# A nanobody against Vibrio DNA polymerase III subunit psi

The starting design was a nanobody that sat across a loop-rich face of the psi subunit of Vibrio DNA polymerase III, with all three CDRs and a little framework in contact. Every structure here, and every gain, loss or lack of change, is a computed estimate rather than a measurement.

Target sequence: MSNQELTYLDEMGIQAYQLSHPDRLHGYSFEGITLPTECKLLLVSPQLPSGATAKLFENILKTVNLTLNDARHLEPEQLPQLNNHSLDWVWFADCAIQEGLSDKVLHSASLANIDGNQAEKRALWQQIQALK

Starting nanobody: QVQLVESGGGLVQAGGSLRLSCAASGFTFSKYLMRWYRQAPGKEREWVAAISSGSGTAYYADSVKGRFTISRDNAKNTVYLQMNSLKPEDTAVYYCNVLVSRRGRRARQYWGQGTQVTVSA

Co-folded model of the target and the binder:
């Protein structure tokens, strides 16, 4: 995938992670994943937010004064390949917590399960307020 | 201040086993994901395995899955790589690695000096 195609994907609302595709070629060559310095929140979840879950994600980012441009998404399996970052927040949705990425860690069900579930929204909100 | 020291490399015949160790200091070991990489002569460094914080989840490159096992001992600040069914293509310098996040600064990778593994046919 070209650099222009990666930039286009980043502009499609939910910022795609900056991925070197050689890591998907099974240990052949590894360039790693580099988050831009403006990325302040990393969502780690099995699925990329889209549609309603992307809107929910954007609304949650607003509560911590961030926009979609300040966030990126990675699948949990991609965390070992992360090279560098300047994160303030890391959010694990529908996956196990990995410490050591940031002081501000959020943990929740999937975005799809949070959407329309008041108890899940409240639980996430309480974590956010405790860490702000 | 962060130090990673690999050991356990050596010469082994194809089909054999080796256990690598990486002793860590200078950071709160139990909080961080630990990684193994390797670099064969004339090739780029490649990721091999990782283990999440705590006693956590292990991850493997497809080329080593089923043959290598990563583990950690948080009481000894040590990460291990058990390498079984070794092949000549596993010949490389093996490196331990950690990405340490710092408040207000970009996270920084730290590397050990490496330990040579040579697998003869």
């Amino acid at each position: 995938m070209s650099n222009q195609e990666l930039t286009y994907l980043d502009e499609m609302g939910i910022q795609a992670y900056q991925l070197s595709h050689p890591d998907r070629l099974h240990g052949y060559s590894f360039e790693g994943i580099t988050l831009p310095t403006e990325c302040k929140l990393l969502l780690v979840s099995p699925q990329l937010p889209s549609g309603a879950t992307a809107k929910l994600f954007e609304n949650i980012l607003k509560t911590v004064n961030l926009t979609l441009n300040d966030a990126r998404h990675l699948e949990p399996e991609q965390l070992p390949q992360l090279n560098n970052h300047s994160l303030d927040w890391v959010w694990f949705a529908d996956c196990a917590i990995q410490e050591g990425l940031s002081d501000k860690v959020l943990h929740s069900a999937s975005l799809a399960n949070i959407d329309g579930n008041q108890a899940e929204k409240r639980a996430l909100w309480q974590q956010i307020q405790a860490l702000k | 201040q962060v130090q990673l020291v690999e050991s356990g490399g050596g010469l082994v015949q194809a089909g054999g086993s080796l256990r690598l160790s990486c002793a860590a200091s200078g950071f709160t070991f139990s909080k961080y994901l630990m990684r193994w990489y390797r670099q064969a002569p004339g090739k780029e460094r490649e990721w091999v395995a990782a283990i999440s914080s705590g006693s956590g989840t292990a991850y493997y490159a497809d080329s080593v899955k089923g043959r290598f096992t990563i583990s950690r001992d948080n009481a000894k600040n040590t990460v291990y790589l058990q390498m079984n069914s070794l092949k000549p293509e596993d010949t490389a310098v093996y490196y331990c690695n950690v990405l340490v996040s710092r408040r207000g600064r970009r996270a920084r990778q730290y590397w050990g000096q490496g330990t040579q593994v040579t697998v003869s046919a």

Residues are numbered sequentially along each chain, without an antibody numbering scheme. The binder's L33, W47, A50 and Y59 gathered around P80, in a short target helix, while its R35 hydrogen-bonded to the backbone there. CDR3 lay along the target's L82 to H85, and parts of all three CDRs met a neighboring loop at Q98 to G100. Each variant was built on the current lead and compared with it.

## The CDR3 tip and the CDR2 flank

The first variant, R103G, removed a CDR3 arginine that only grazed the target's D103. The result was a predicted loss. Glycine kept just a marginal contact, so the cost may have come from losing a positive charge near the aspartate, or from a more flexible loop.

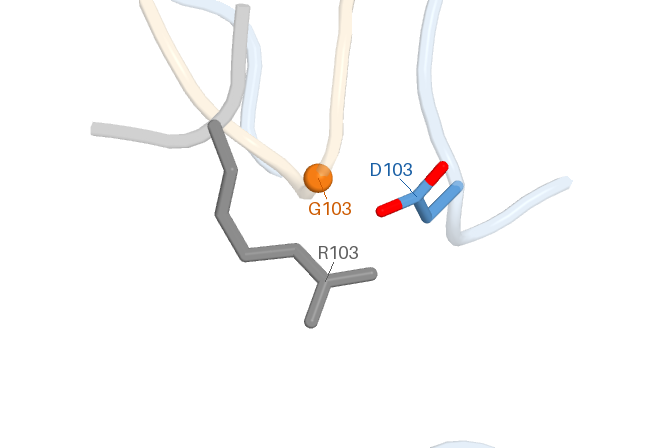
R103G beside target D103, with the old side chain in gray, the new one in orange and target residues in blue. Dashes in these pictures mark polar contacts in a single prediction; a bond that most other predictions lack is treated as absent in the text.

A58P changed a CDR2 alanine that had no stable contact with the target. It brought a large predicted gain and became the current lead. Proline made no stable contact either, so the contacts do not explain the result. Its ring restricts the backbone and may have steadied the neighboring Y59, which lay against the target's E77 and P80.

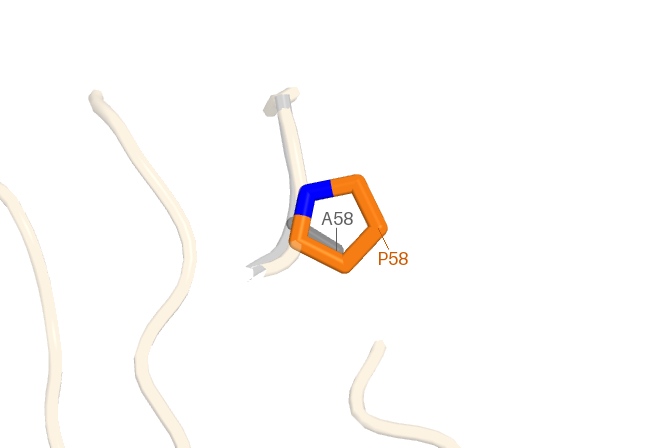
A58P, with no target residue near enough to be drawn.

## CDR1 and CDR3 along the target's loops

In CDR1, K31 rested against the target's E99 and shared a backbone hydrogen bond with G100. Swapping it for arginine, K31R, was expected to reduce affinity sharply. Arginine formed a salt bridge with E99, but the backbone bond disappeared, as did the bonds from binder S101 to target G100 and from binder R106 to target L35. The new ion pair apparently could not make up for them.

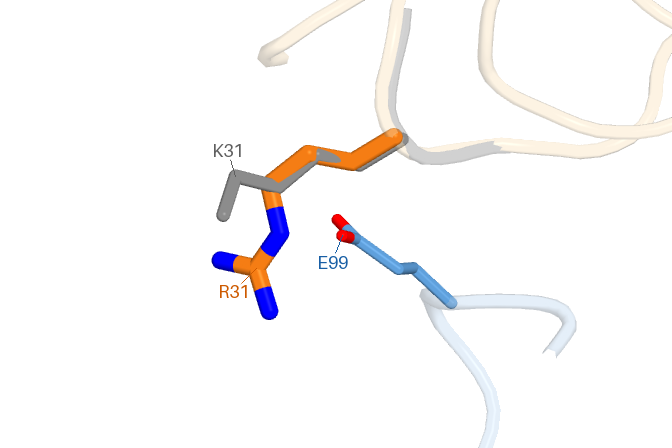
K31R next to the target's E99.

R105Q replaced a CDR3 arginine that merely brushed the target's H85 and S86. This was predicted to be very harmful. Glutamine found no lasting contact, and although binder R103 now leaned on target D103, binder S101 and R106 lost their bonds to the target backbone. R105 may therefore have supported the loop's arrangement indirectly.

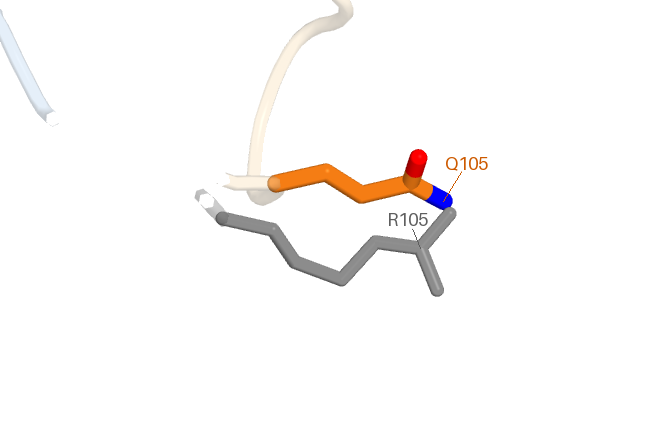
R105Q, shown without target residues because none is close enough.

Further along CDR3, Q109 lay against the target's N83 and hydrogen-bonded to its backbone. Q109N shortened the side chain by one carbon, and a large predicted loss followed. Asparagine bonded to both the backbone and side chain of N83, though it no longer packed against it. Glutamine's reach may have allowed a better fit, but the contacts alone hardly explain so large a drop.

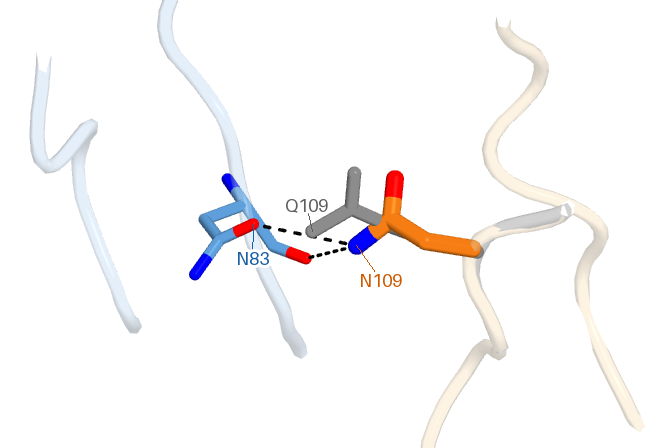
Q109N at target N83, with the old binder laid onto the new pose.

The binder's L99, at the base of CDR3, nestled against the target's L82, N83 and N84. L99Y was predicted to be severely harmful. The variant could not be placed on the target with confidence, so no new contacts could be trusted. A tyrosine ring was plausibly a poor match for the space that leucine filled.

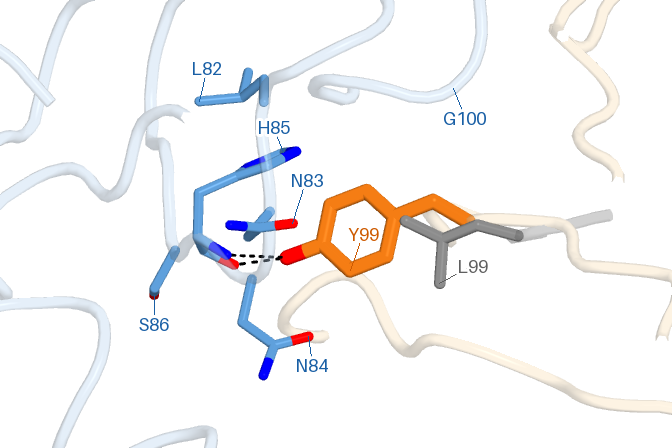
L99Y among the target's L82, N83, N84, H85, S86 and G100.

Y32T took away a CDR1 aromatic ring that lay over the target's G100. The swap was expected to reduce affinity greatly. Threonine made no consistent contact and the binder shifted, with its S53 gaining bonds to target Q98 while its K31 lost the backbone bond to G100. Glycine leaves the backbone exposed, and a broad ring probably covered it better than a short, branched side chain could.

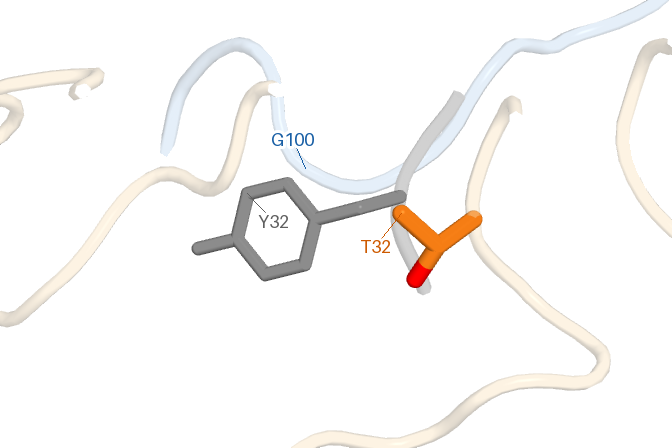
Y32T beside the target's G100.

## The backbone from P80 to L87

The binder's R35 hydrogen-bonded to the backbone of the target's P80 and L82. Putting phenylalanine there, R35F, gave a large predicted loss. No reliable pose emerged. Backbone carbonyls at the end of a helix are natural partners for arginine, and a ring with no hydrogen-bond donors would likely have left them unsatisfied.

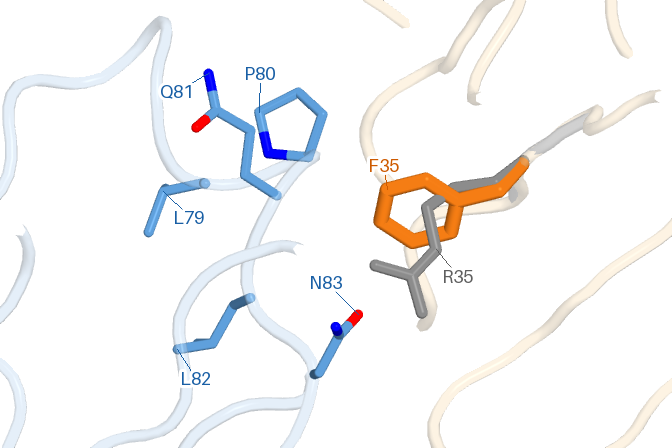
R35F laid onto the earlier design's pose, with target L79, P80, Q81, L82 and N83.

R106 in CDR3 reached widely, bonding to the target's L35 backbone, N84 and S86 and resting against T37, N84 and H85. R106A was predicted to be very harmful. Alanine touched only S86, and the binder moved, loosening its CDR1 hold on target G100. The arginine seems to have tied two separate stretches of the target to CDR3, which a methyl group could not do.

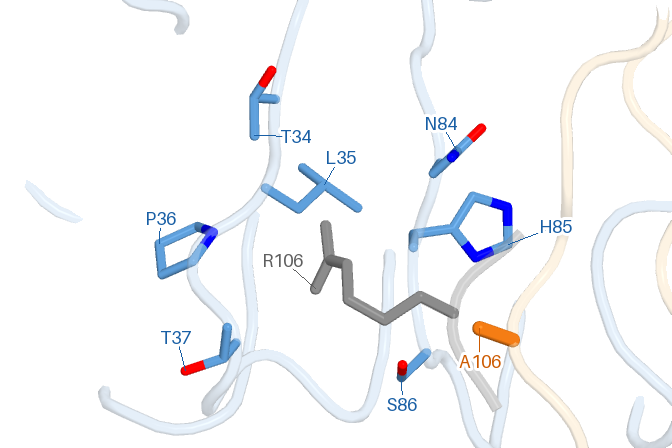
R106A with the target's T34, L35, P36, T37, N84, H85 and S86.

S101Q lengthened a CDR3 serine that bonded to the backbone of target G100 and touched target L101. The outcome was a predicted loss. Glutamine instead lay against the target's H85 and bonded to the backbone of L87. It had left the loop that serine held, and its new partners were apparently a poorer substitute.

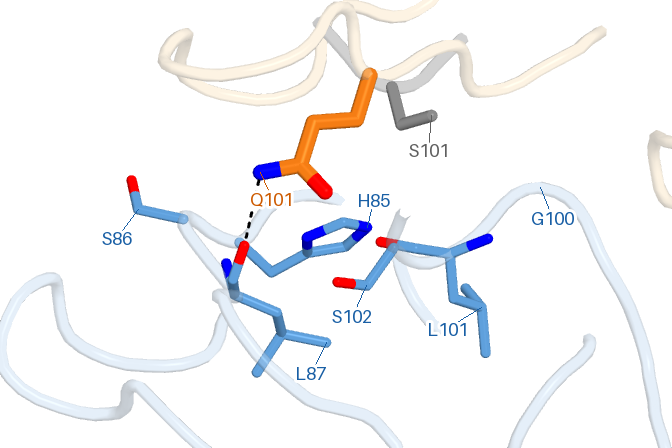
S101Q among target H85, S86, L87, G100, L101 and S102.

## Contacts at E99 and H85

K31L returned to the CDR1 lysine that met the target's E99 and G100. This swap was expected to reduce affinity substantially. The modelled complex had no dependable pose. Leucine offers nothing to a nearby carboxylate, but arginine had also fared badly, so lysine's slender, flexible shape may have mattered along with its charge.

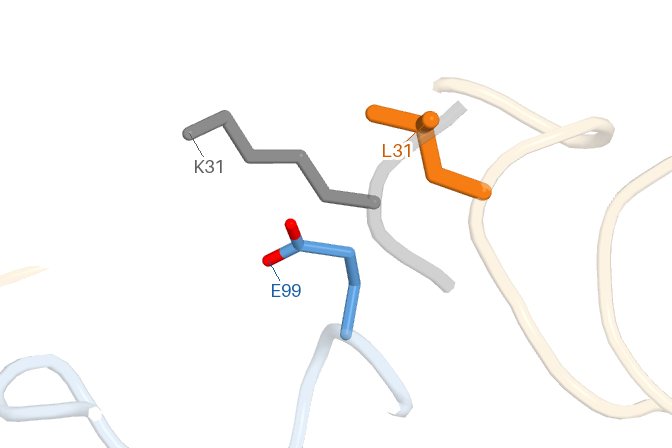
K31L beside the target's E99.

The binder's A107 sat against target H85, and its backbone hydrogen-bonded to N84 and H85. A107R produced a large predicted loss. Here too, the binder's placement was uncertain. Backbone pairing requires the chains to approach closely, and a long, charged side chain may have prevented that.

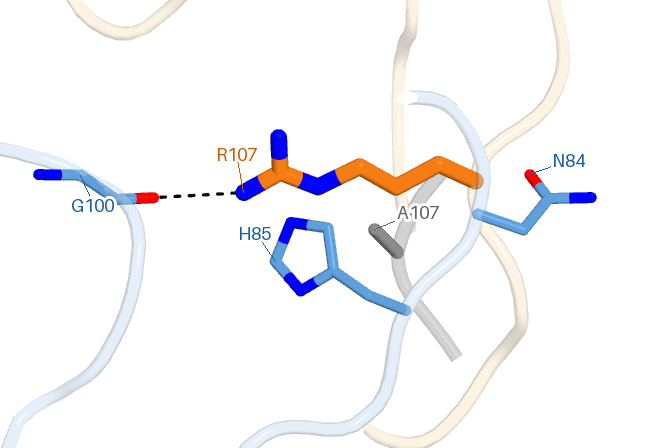
A107R with the target's N84, H85 and G100.

## The P80 patch and the Q98 to D103 loop

L33M exchanged a CDR1 leucine that rested on the target's P80 for methionine. It was predicted to be helpful and joined A58P in the current lead. Methionine kept the P80 contact and also reached L79, while binder S52 and Y59 picked up contacts with target Q98. The unbranched, flexible side chain probably fitted this nonpolar patch more fully.

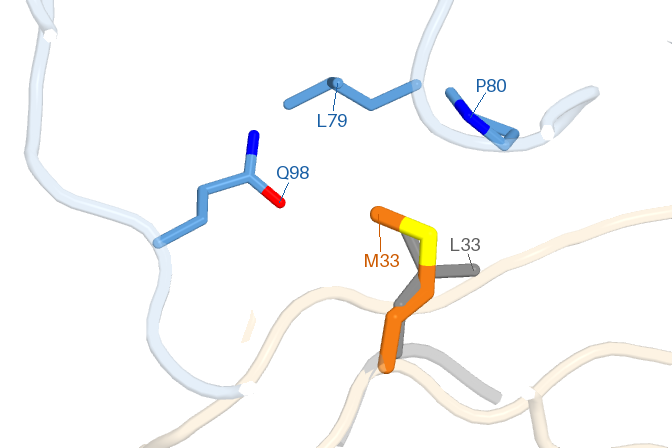
L33M with the target's L79, P80 and Q98.

S101H put histidine in place of the serine that met the target's G100 and L101. It was expected to enhance affinity, and the lead now carried A58P/L33M/S101H. Histidine bonded to the backbone of target L101 and to D103, and lay against L101 and S102. Unlike glutamine, it stayed with this loop, where its ring likely served both as a packing surface and as a hydrogen-bonding partner.

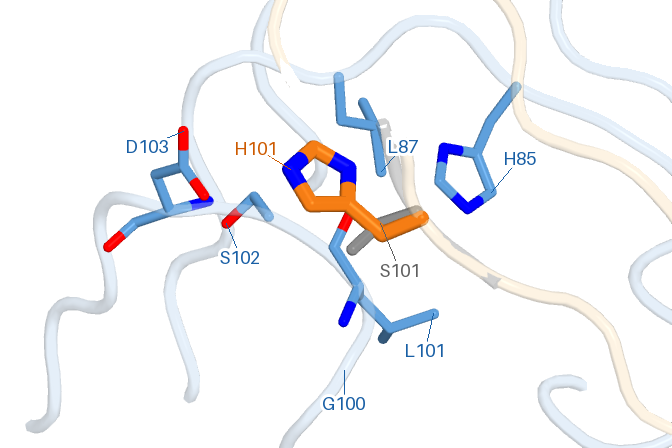
S101H among target H85, L87, G100, L101, S102 and D103.

## The base and tip of CDR3

In this lead, the binder's L99 touched the whole target stretch from L82 to H85. L99R led to a large predicted loss. Arginine bonded to the L82 backbone and touched only that residue, while the pose shifted and binder M33 lost target L79. Taken with the tyrosine variant, this suggested that the site favored a compact, nonpolar side chain.

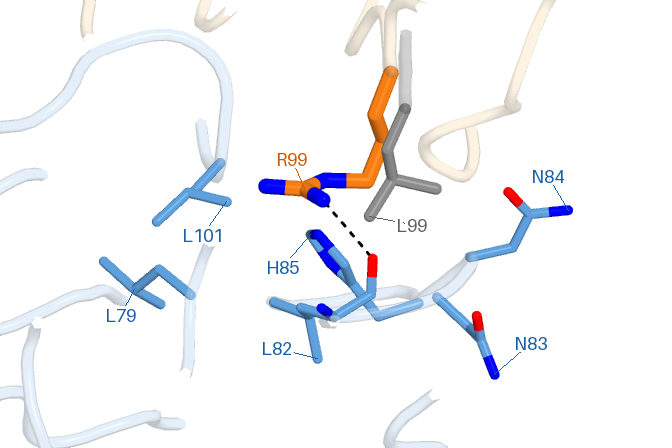
L99R with target L79, L82, N83, N84, H85 and L101.

The binder's R103 by now formed a salt bridge with the target's D103. Reversing its charge with R103D was predicted to be strongly harmful. The new aspartate held no contact, and the binder shifted, bringing its framework E44 close to the like-charged target E31. Repulsion from target D103 was a likely cause, consistent with the milder loss when glycine simply removed the charge.

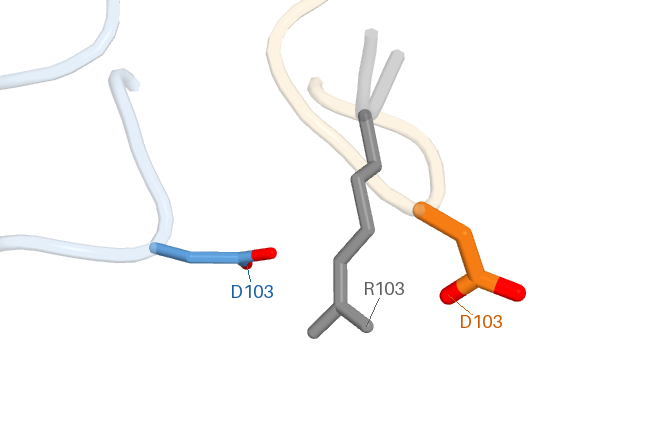
The binder's R103D swap opposite the target's D103.

R105N revisited the arginine that skimmed the target's H85 and S86. It was expected to reduce affinity markedly. Asparagine made no persistent contact, the pose moved, and binder K31 and S53 lost their bonds to the backbone of target G100 and E99. Both neutral amides had fared poorly here, hinting that arginine's charge or length mattered, although its direct contacts did not show why.

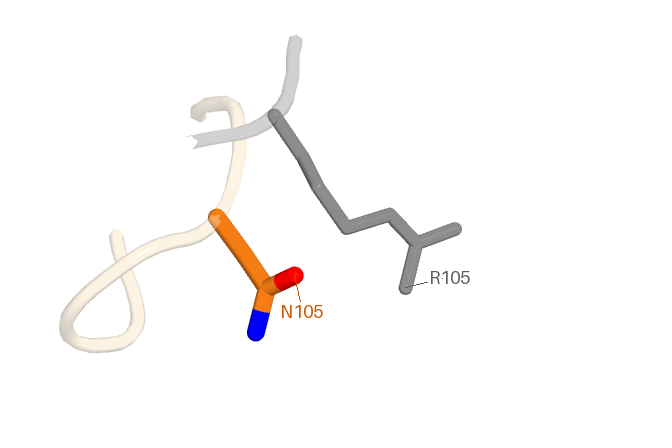
R105N, with no target residue within drawing range.

## The assembled interface

The best design overall carried L33M/A58P/S101H. It had a confidently modelled interface and a large predicted gain over the start.

Final nanobody: QVQLVESGGGLVQAGGSLRLSCAASGFTFSKYMMRWYRQAPGKEREWVAAISSGSGTPYYADSVKGRFTISRDNAKNTVYLQMNSLKPEDTAVYYCNVLVHRRGRRARQYWGQGTQVTVSA

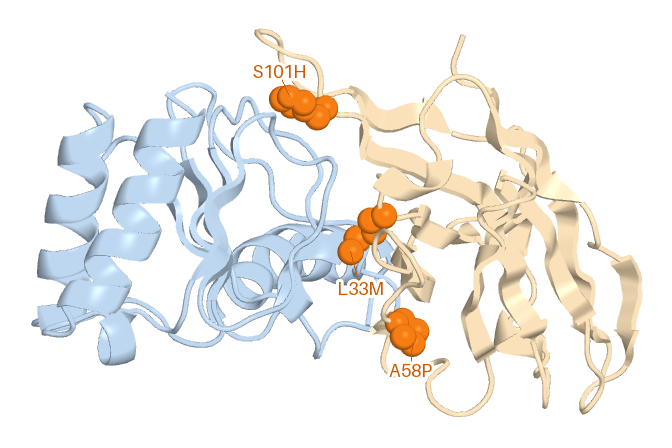
The final complex, with the target in pale blue, the binder in pale orange and side chains that differ from the start as orange spheres.

## What this target wants from a binder

The predictions favor nonpolar cover over the target's L79 and P80, with methionine at binder position 33 and with W47, A50 and Y59 around it. Proline is preferred at binder position 58, possibly for its rigidity.

Along the target's P80 to S86, they favor hydrogen bonds, many of them to backbone. These come from the binder's R35, R106 and Q109 side chains and from the backbone of a small A107, with the compact L99 packed alongside. On the target's Q98 to D103 loop, they favor lysine at binder position 31, an aromatic ring at 32, histidine at 101 and a positive charge at 103.

The predictions argue against bulk at binder positions 99 and 107, a negative charge facing target D103, and replacing the binder's arginines at 35, 103, 105 and 106, even where one hardly touches the target. They also caution against judging a swap by one new salt bridge or hydrogen bond, since several variants gained one and were still predicted to bind less well.